Substitutions in a nanobody modelled against a bacterial cold-shock protein

The target was a bacterial cold-shock protein, a member of a family of small proteins that bind single-stranded nucleic acids.

Target sequence: MRRRGNLTGTVKWFNNKKGYGFIGREDGPDVFVHYSAILEEGYRSLSEGDFVEFDIVTGPKGPQAANVTKKKD

The binder was a 120-residue nanobody, numbered sequentially along its chain and not by an antibody scheme.

Starting sequence: QVKLQQSGGGLVQPGGSLRLSCAASESFSSFIAMGWYRQAPGNQRELVATITFFGFTKYADSVKGRFTISRDNAKNTVYLQMNNLEPGDTAVYYCNLDRPLPGSRVLEYWGQGTQVTVSS

The predicted pose of the binder on its target:
């Protein structure tokens, strides 16, 4: 099983034109997110305040979000 | 202060190609994203392409398949390869770099602009 999203957070901001932003977490540092990490087809954008589920992938360039899905209430 | 030097614009016939360059005075490790915007007279400035520190890209729909953003980290230079140019691509092109700040904010730097004119 690949790493999967057990983390949740709230989008701090996302620039839809540039396609990147940051996800805020309750008990950790903000995490970079690129629009290509969003799993939803045909709709790869986020808005400030969106509640999301995601994984963190850490490589030589640092941590980033992966497998990002919007959670509904 | 970050200094951005743009080059590569000019006059070209429809169907032609140009490559824009933007060289930064600092290492690209200082920036989370780099990109190109354009503005034609009477229009809002619009995104053309971005490339992030991690290497991810995004393109405006109007340029997909024709334009390619790339970078040379050794030269701290971002490029925009523009193929199959159309009159609608006529604009001033600006390079843009985002420096990360504490609190996950960014500070934007803009180049001076380079005119691209596509005329029949």
């Amino acid at each position: 099983m690949r790493r999967r999203g057990n983390l949740t957070g709230t989008v701090k901001w996302f620039n839809n034109k540039k396609g990147y932003g940051f996800i805020g977490r309750e008990d950790g540092p903000d995490v970079f997110v690129h629009y290509s990490a969003i799993l939803e087809e045909g709709y790869r954008s986020l808005s400030e305040g969106d509640f999301v589920e995601f994984d963190i992938v850490t490589g030589p360039k640092g941590p980033q979000a992966a497998n990002v899905t919007k959670k509904k209430d | 202060q970050v200094k951005l030097q743009q080059s590569g614009g000019g006059l070209v016939q429809p169907g032609g190609s140009l490559r824009l360059s933007c060289a930064a005075s600092e290492s690209f490790s200082s920036f989370i994203a780099m990109g190109w915007y354009r503005q034609a007279p009477g229009n809002q400035r619009e995104l053309v392409a971005t490339i992030t520190f991690f290497g991810f890209t995004k393109y405006a729909d109007s340029v997909k398949g024709r334009f390619t953003i790339s970078r040379d980290n050794a030269k701290n230079t971002v490029y925009l390869q523009m193929n199959n140019l159309e009159p609608g691509d006529t604009a001033v092109y600006y390079c843009n770099l985002d420096r990360p700040l504490p609190g996950s904010r960014v500070l934007e730097y803009w180049g001076q602009g380079t005119q691209v004119t596509v005329s029949s």

The site on the target comprised aromatic strand residues (W13, Y20, F22, F32 and H34) bordered by K12, D30, Y35, Q64 and two lysine-bearing loops, N16–K18 and G59–G62. All structures and binding effects described here are model predictions, not experimental findings. Each variant was compared with its parent, the best design up to that point.

For T50→E + F54→D + G103→Q + S104→M, predicted binding suffered greatly, and no reliable complex was obtained. In the parent's CDR2, T50 had rested on target K18 and F54 on target F32, K61 and Q64. In CDR3, G103 and S104 had made backbone hydrogen bonds to target K12 and W13. A carboxylate beside the target's F32 ring may have been costly, but no substitution was isolated.

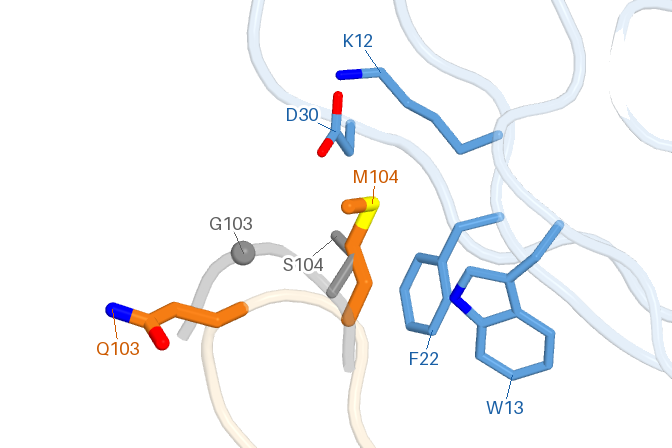
S104→M and G103→Q near target K12, W13, F22 and D30, with old side chains gray, new ones orange and target residues blue. Only one of the repeated predictions is pictured each time, with dashes for its possible hydrogen bonds; some don't hold up in repeat predictions, and the text doesn't count them.

F56→Y + G103→P made predicted binding much weaker. Y56 retained the phenylalanine's packing against target F32, H34 and Q64 and added a hydrogen bond to Q64. P103, however, only grazed the target, and the backbone bond to target K12 disappeared. Proline restricts the backbone and has no amide hydrogen, which may have mattered, although the tyrosine could not be cleared of blame.

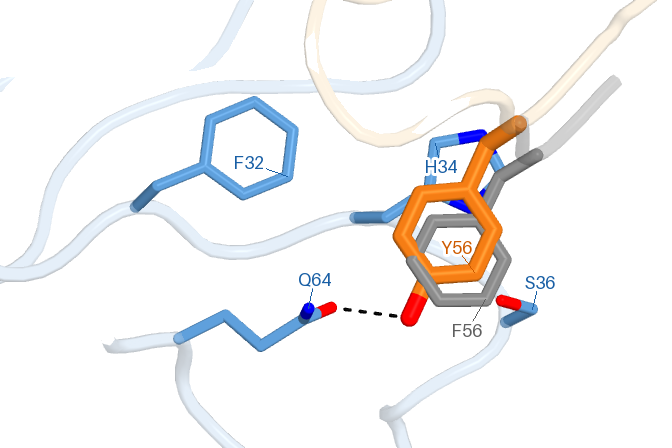
F56→Y near target F32, H34 and Q64.

With T50→Y + K58→L, the complex was expected to form far less readily. Y50 gained a hydrogen bond to target K18 and contact with target Y20. Leucine kept the packing of CDR2 residue K58 against target Y35 but could not replace its hydrogen bonds to the backbone of target N16 and K17. The bond from binder G103 to target K12 was also lost, and these losses plausibly outweighed the gains.

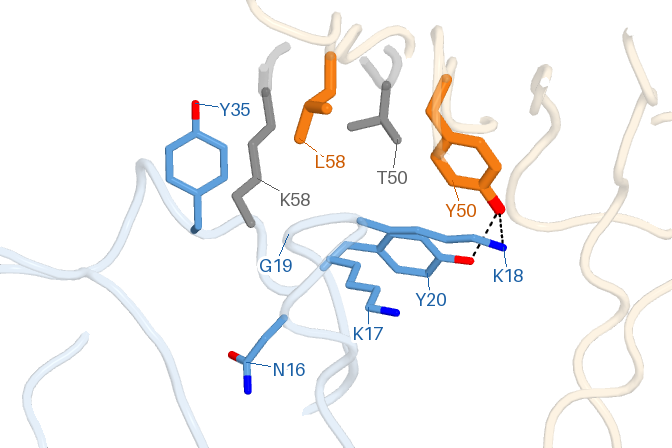
K58→L and T50→Y near target N16, K17, K18, Y20 and Y35.

Modelled binding under F53→N + F54→V + T57→V + G103→S was severely impaired, with no dependable placement of the binder. Its two phenylalanines had lain against target K61, with F54 also reaching F32 and Q64, whereas T57 had only brushed the target. Shrinking both rings probably removed useful packing, though the individual effects were unresolved.

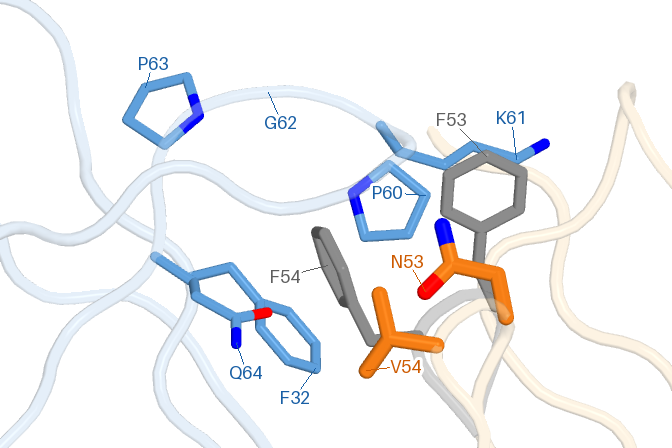
F54→V and F53→N near target F32, K61 and Q64.

For F54→M + N96→Y + D98→V + S104→Y, predicted binding suffered heavily, and the model settled on no complex. In the parent's CDR3, N96 had hydrogen-bonded to target K18, while D98 had formed a salt bridge with that lysine and a hydrogen bond to target Y20. Valine can supply neither of the aspartate's interactions, making it one plausible cause among the four.

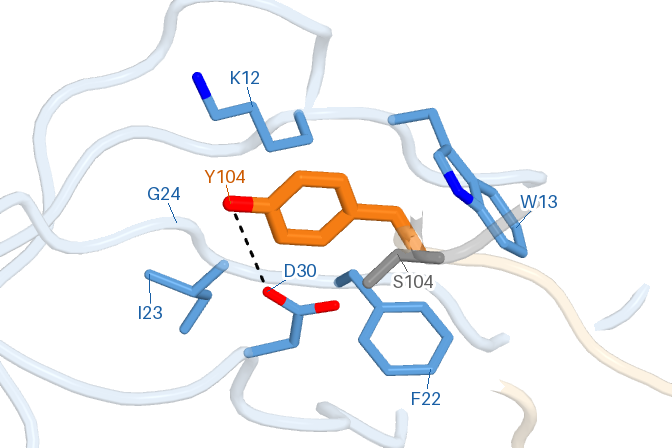
S104→Y near target K12, W13, F22 and D30.

P100→L made predicted binding stronger. The CDR3 proline had lacked any persistent contact, whereas leucine reached target F22, which binder I32 in CDR1 also touched in this model. The longer aliphatic side chain presumably helped by covering an exposed aromatic face. This variant became the parent.

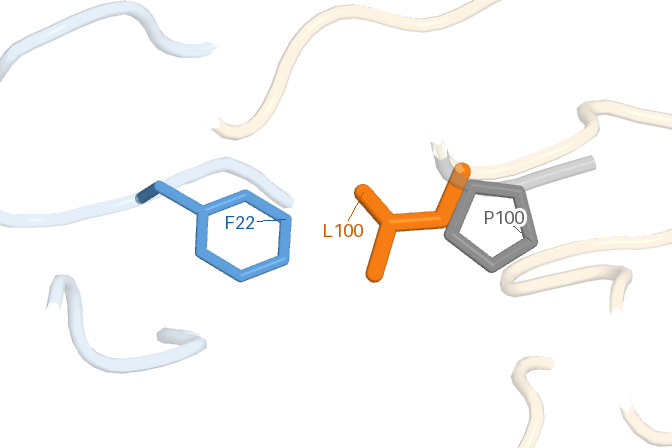
P100→L near target F22.

With F54→Q + F56→N, the complex was expected to form more readily. Q54 still packed on target F32 and K61, also touched G59 and Q64, and hydrogen-bonded to the backbone of K61 and G62, which a phenyl ring cannot do. N56 retained only the contact with target H34. Binder F53 gained contact with target F32, and binder R71 no longer lay close to the like-charged target K61. The new backbone bonds offered a likely explanation, but the gain belonged to the pair, and both substitutions were carried forward.

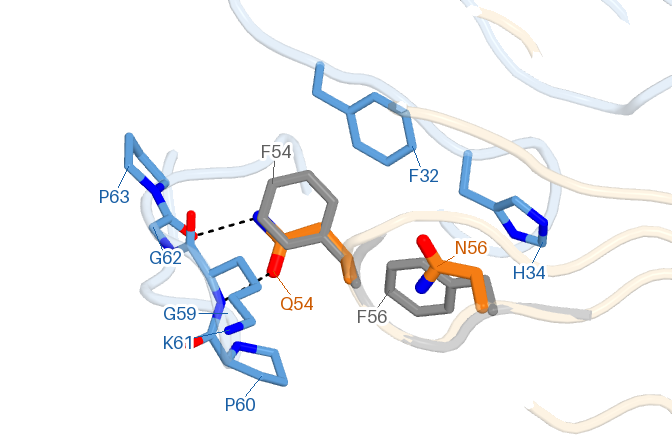
F54→Q and F56→N near target F32, H34 and the G59–P63 segment.

Modelled binding under F28→L + N56→Y + P102→S + L107→I was greatly impaired. Binder positions 28, 102 and 107 had no lasting target contact before or after. Y56 packed on target H34 and Q64 and hydrogen-bonded to Q64. Binder Q54 also bonded to Q64, but lost its contacts with target G59 and K61. The bulky ring may have drawn its neighbour away from that loop, although indirect effects of the other substitutions remained possible.

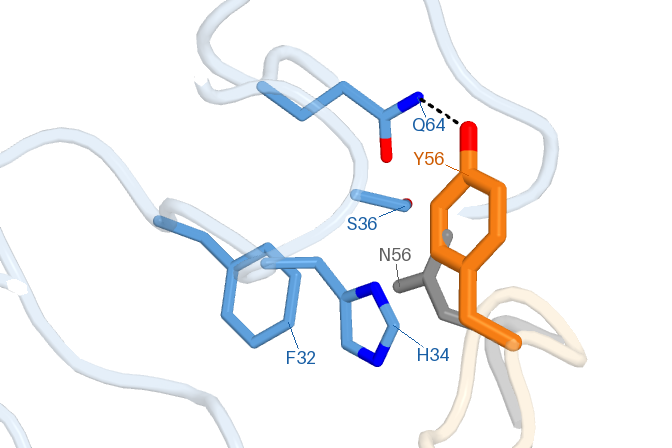
N56→Y near target F32, H34 and Q64.

For F28→L + T50→V + G103→N + S104→D, predicted binding improved. L28 remained away from the target. V50 kept the packing on target K18 without threonine's hydrogen bond, and binder T52 gained contact with target Y20. N103 and D104 gave up the bonds to target K12, W13 and D30, and D104 instead formed a salt bridge with K12, despite lying near the like-charged D30. That charge pair may have compensated for the losses, but it was not tested alone. All four substitutions entered the parent.

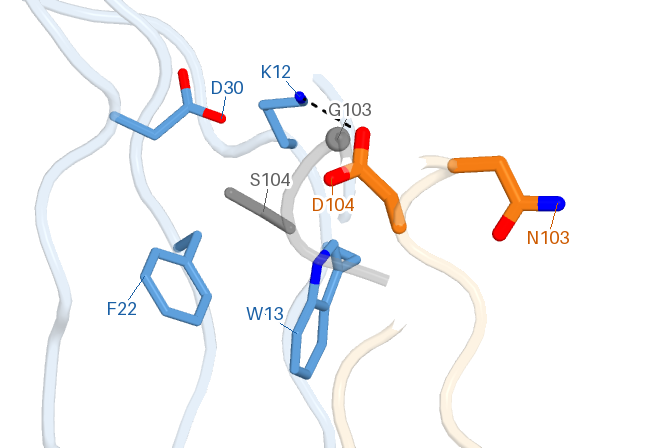
S104→D and G103→N near target K12, W13, F22 and D30.

A33→P + V50→T + N56→Y + K58→L made predicted binding far weaker and left no credible pose. The variant placed a proline where CDR1 residue A33 had touched target Y20, removed the lysine that bonded to the target's N16–K17 backbone, and reintroduced tyrosine at binder position 56. Any of these could have contributed.

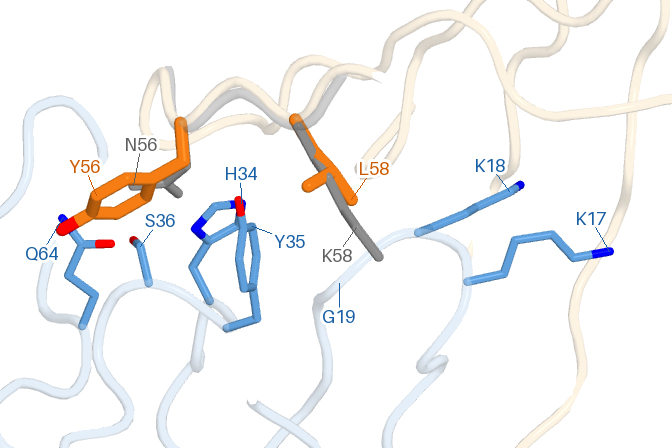
K58→L and N56→Y near target K17, H34, Y35 and Q64, with the variant superposed on the parent's pose.

With K58→Y, the complex was expected to form much less readily, and no pose could be trusted. This single substitution isolated the importance of the lysine. Its flexible chain had lain on target Y35 while its amine bonded to the backbone of target N16 and K17, an arrangement that a rigid ring probably could not reproduce.

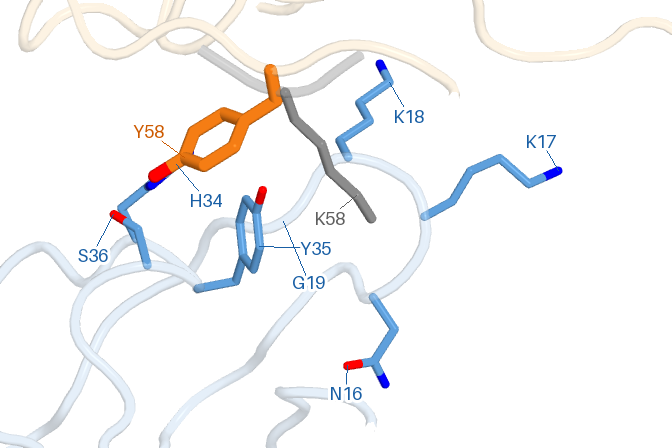
K58→Y near target N16, K17 and Y35, with the variant superposed on the parent's pose.

Modelled binding under N96→S was essentially preserved. The shorter serine lost the hydrogen bond to target K18, and binder Y37 and D98 ceased to pack on that lysine. These contacts appeared dispensable, perhaps because binder D98 and E108 still paired with its charge. The parent was retained.

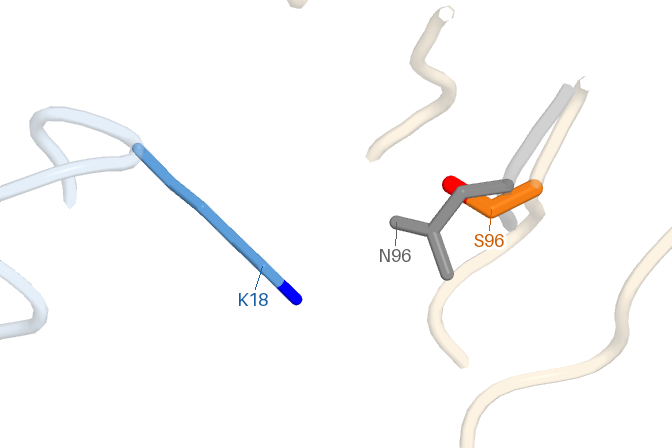
N96→S near target K18.

For T57→P + D104→N, predicted binding suffered greatly. N104 exchanged the salt bridge to target K12 for hydrogen bonds to target W13 and D30 and packing on F22, while binder N103 bonded to K12 through its backbone. P57 made no sustained contact, and nearby binder Q54 lost its hold on target G59 and K61. Either distortion of CDR2 by proline or loss of the charge could have been responsible.

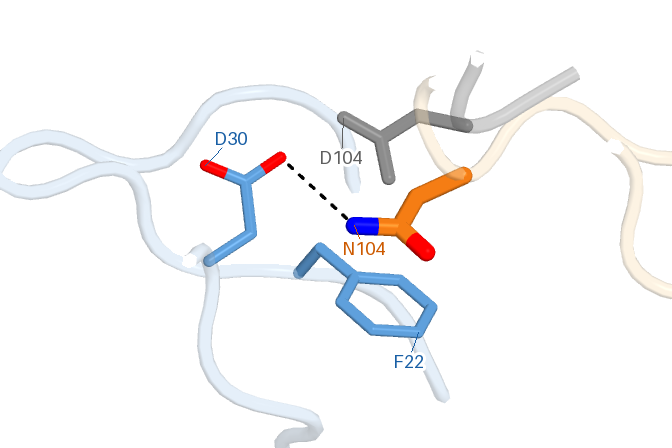
D104→N near target F22 and D30, with the parent superposed on the variant's pose.

I32→L + N56→T + L100→I + D104→E made predicted binding weaker. L32 extended its packing from target Y20 to W13 and F22, T56 added a hydrogen bond to target H34, and E104 kept the salt bridge to target K12. The evident loss was at binder position 100, where isoleucine left target F22 and merely skimmed W13. Branching nearer the backbone may have suited this position poorly, but the contacts did not fully explain the decline.

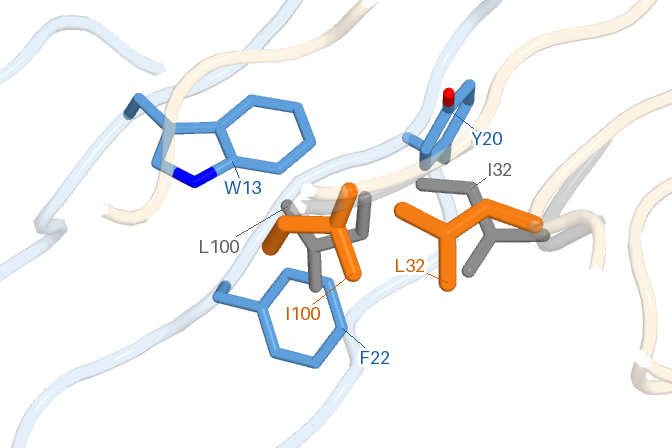
I32→L and L100→I near target W13, Y20 and F22.

With Q54→N + D104→S, the complex was expected to form less readily. In this parent, Q54 had bonded to the backbone of target K61, G62 and P63. Asparagine, one methylene shorter, bonded only to target Q64 and lost the glutamine's packing. S104 recovered its original contacts with target W13, F22 and D30 at the expense of the K12 salt bridge. The result suggested that reach at 54, charge at 104, or both mattered.

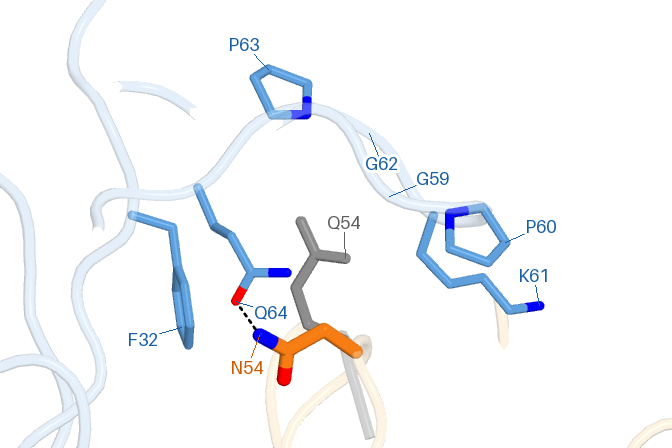
Q54→N near target F32 and the G59–Q64 segment.

Modelled binding under T52→Y was severely impaired, and the binder found no convincing position. The small CDR2 threonine had packed against target Y20 and F32, where there was probably too little room for another ring.

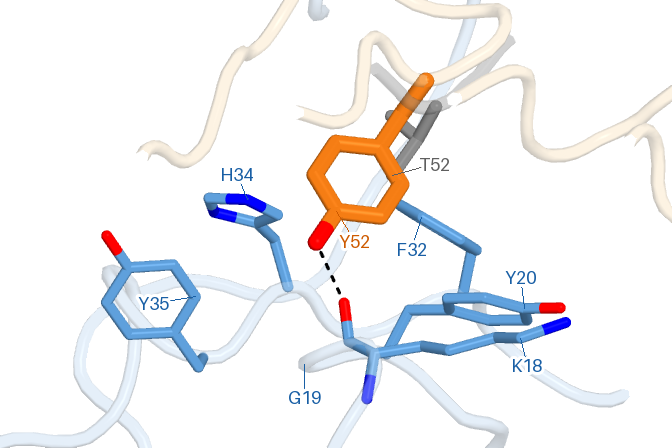
T52→Y near target Y20, F32 and H34.

For Q54→H + K58→N, predicted binding suffered sharply. H54 packed on target F32, K61, G62 and Q64 but made none of the glutamine's backbone bonds. N58 kept the bond to target K17 and the contact with Y35 but lost the bond to N16. Binder R71 again approached target K61. Both substitutions thus reduced bonding to the target's loop backbones, a likely shared cause.

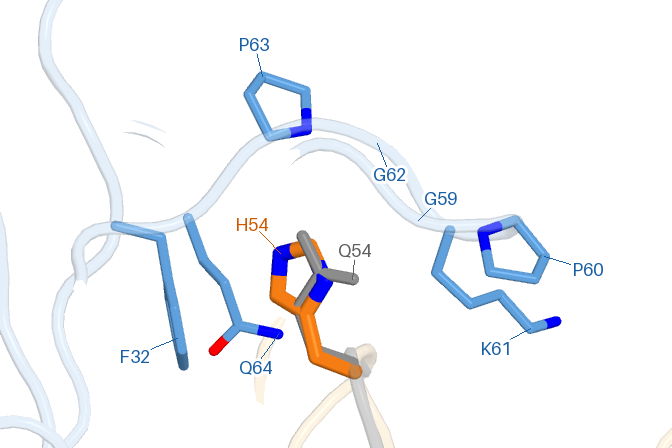
Q54→H near target F32, K61, G62 and Q64.

K58→T + N96→Y made predicted binding weaker. T58 bonded to target H34 and the K18 backbone instead of N16 and K17, while Y96 replaced a hydrogen bond to target K18 with packing. Because position 96 had tolerated serine, loss of the lysine was the likelier cause, although the bulk of tyrosine may have contributed.

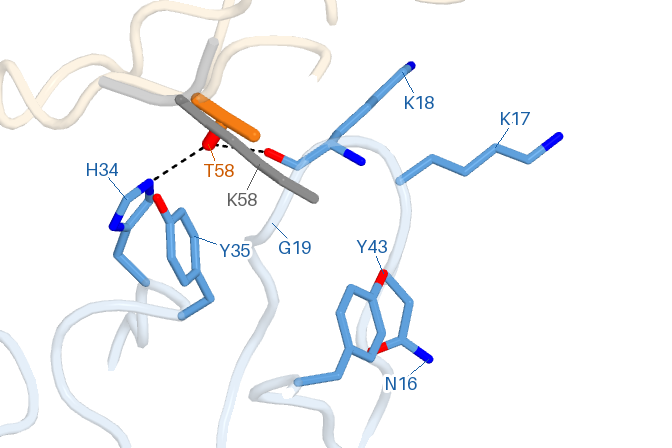
K58→T near target N16, K17, K18, H34 and Y35.

The best design overall carried F28→L + T50→V + F54→Q + F56→N + P100→L + G103→N + S104→D. Its interface was modelled with confidence, and its predicted binding was far better than that of the starting design.

Final sequence: QVKLQQSGGGLVQPGGSLRLSCAASESLSSFIAMGWYRQAPGNQRELVAVITFQGNTKYADSVKGRFTISRDNAKNTVYLQMNNLEPGDTAVYYCNLDRLLPNDRVLEYWGQGTQVTVSS

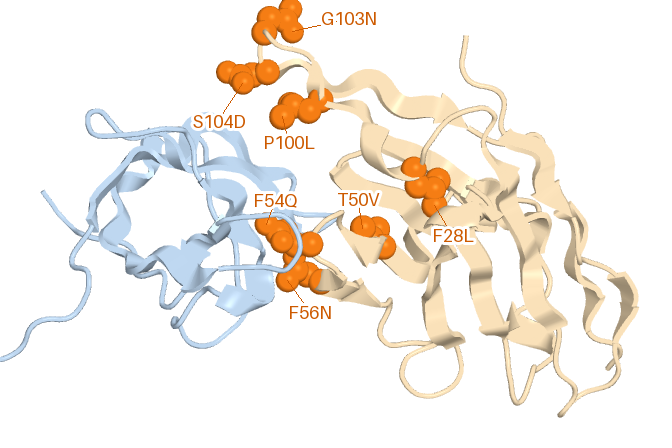
The final complex, with the target pale blue, the binder pale orange and side chains that differ from the start as orange spheres.

Taken together, the predictions favored a binder that covered the target's aromatic face with modestly sized side chains and hydrogen-bonded to the bordering loops. The clearest preferences were leucine at binder position 100 against target F22, threonine over tyrosine at 52 against target Y20 and F32, and lysine at 58 for the target's N16–K17 backbone. Combined substitutions also supported glutamine at 54, long enough to reach the target's K61–P63 backbone, a small polar residue at 56 beside target H34, and aspartate at 104 opposite target K12. Binder D98 and E108 paired with target K18 but were never tested singly, while position 96 tolerated serine. The predictions argued against tyrosine at 52 and any of the tested replacements for K58 and, less conclusively, against tyrosine at 56 and proline at 33, 57 or 103. Added contacts often accompanied poorer predicted binding when the hydrogen bonds to the target's loop backbones were weakened or lost.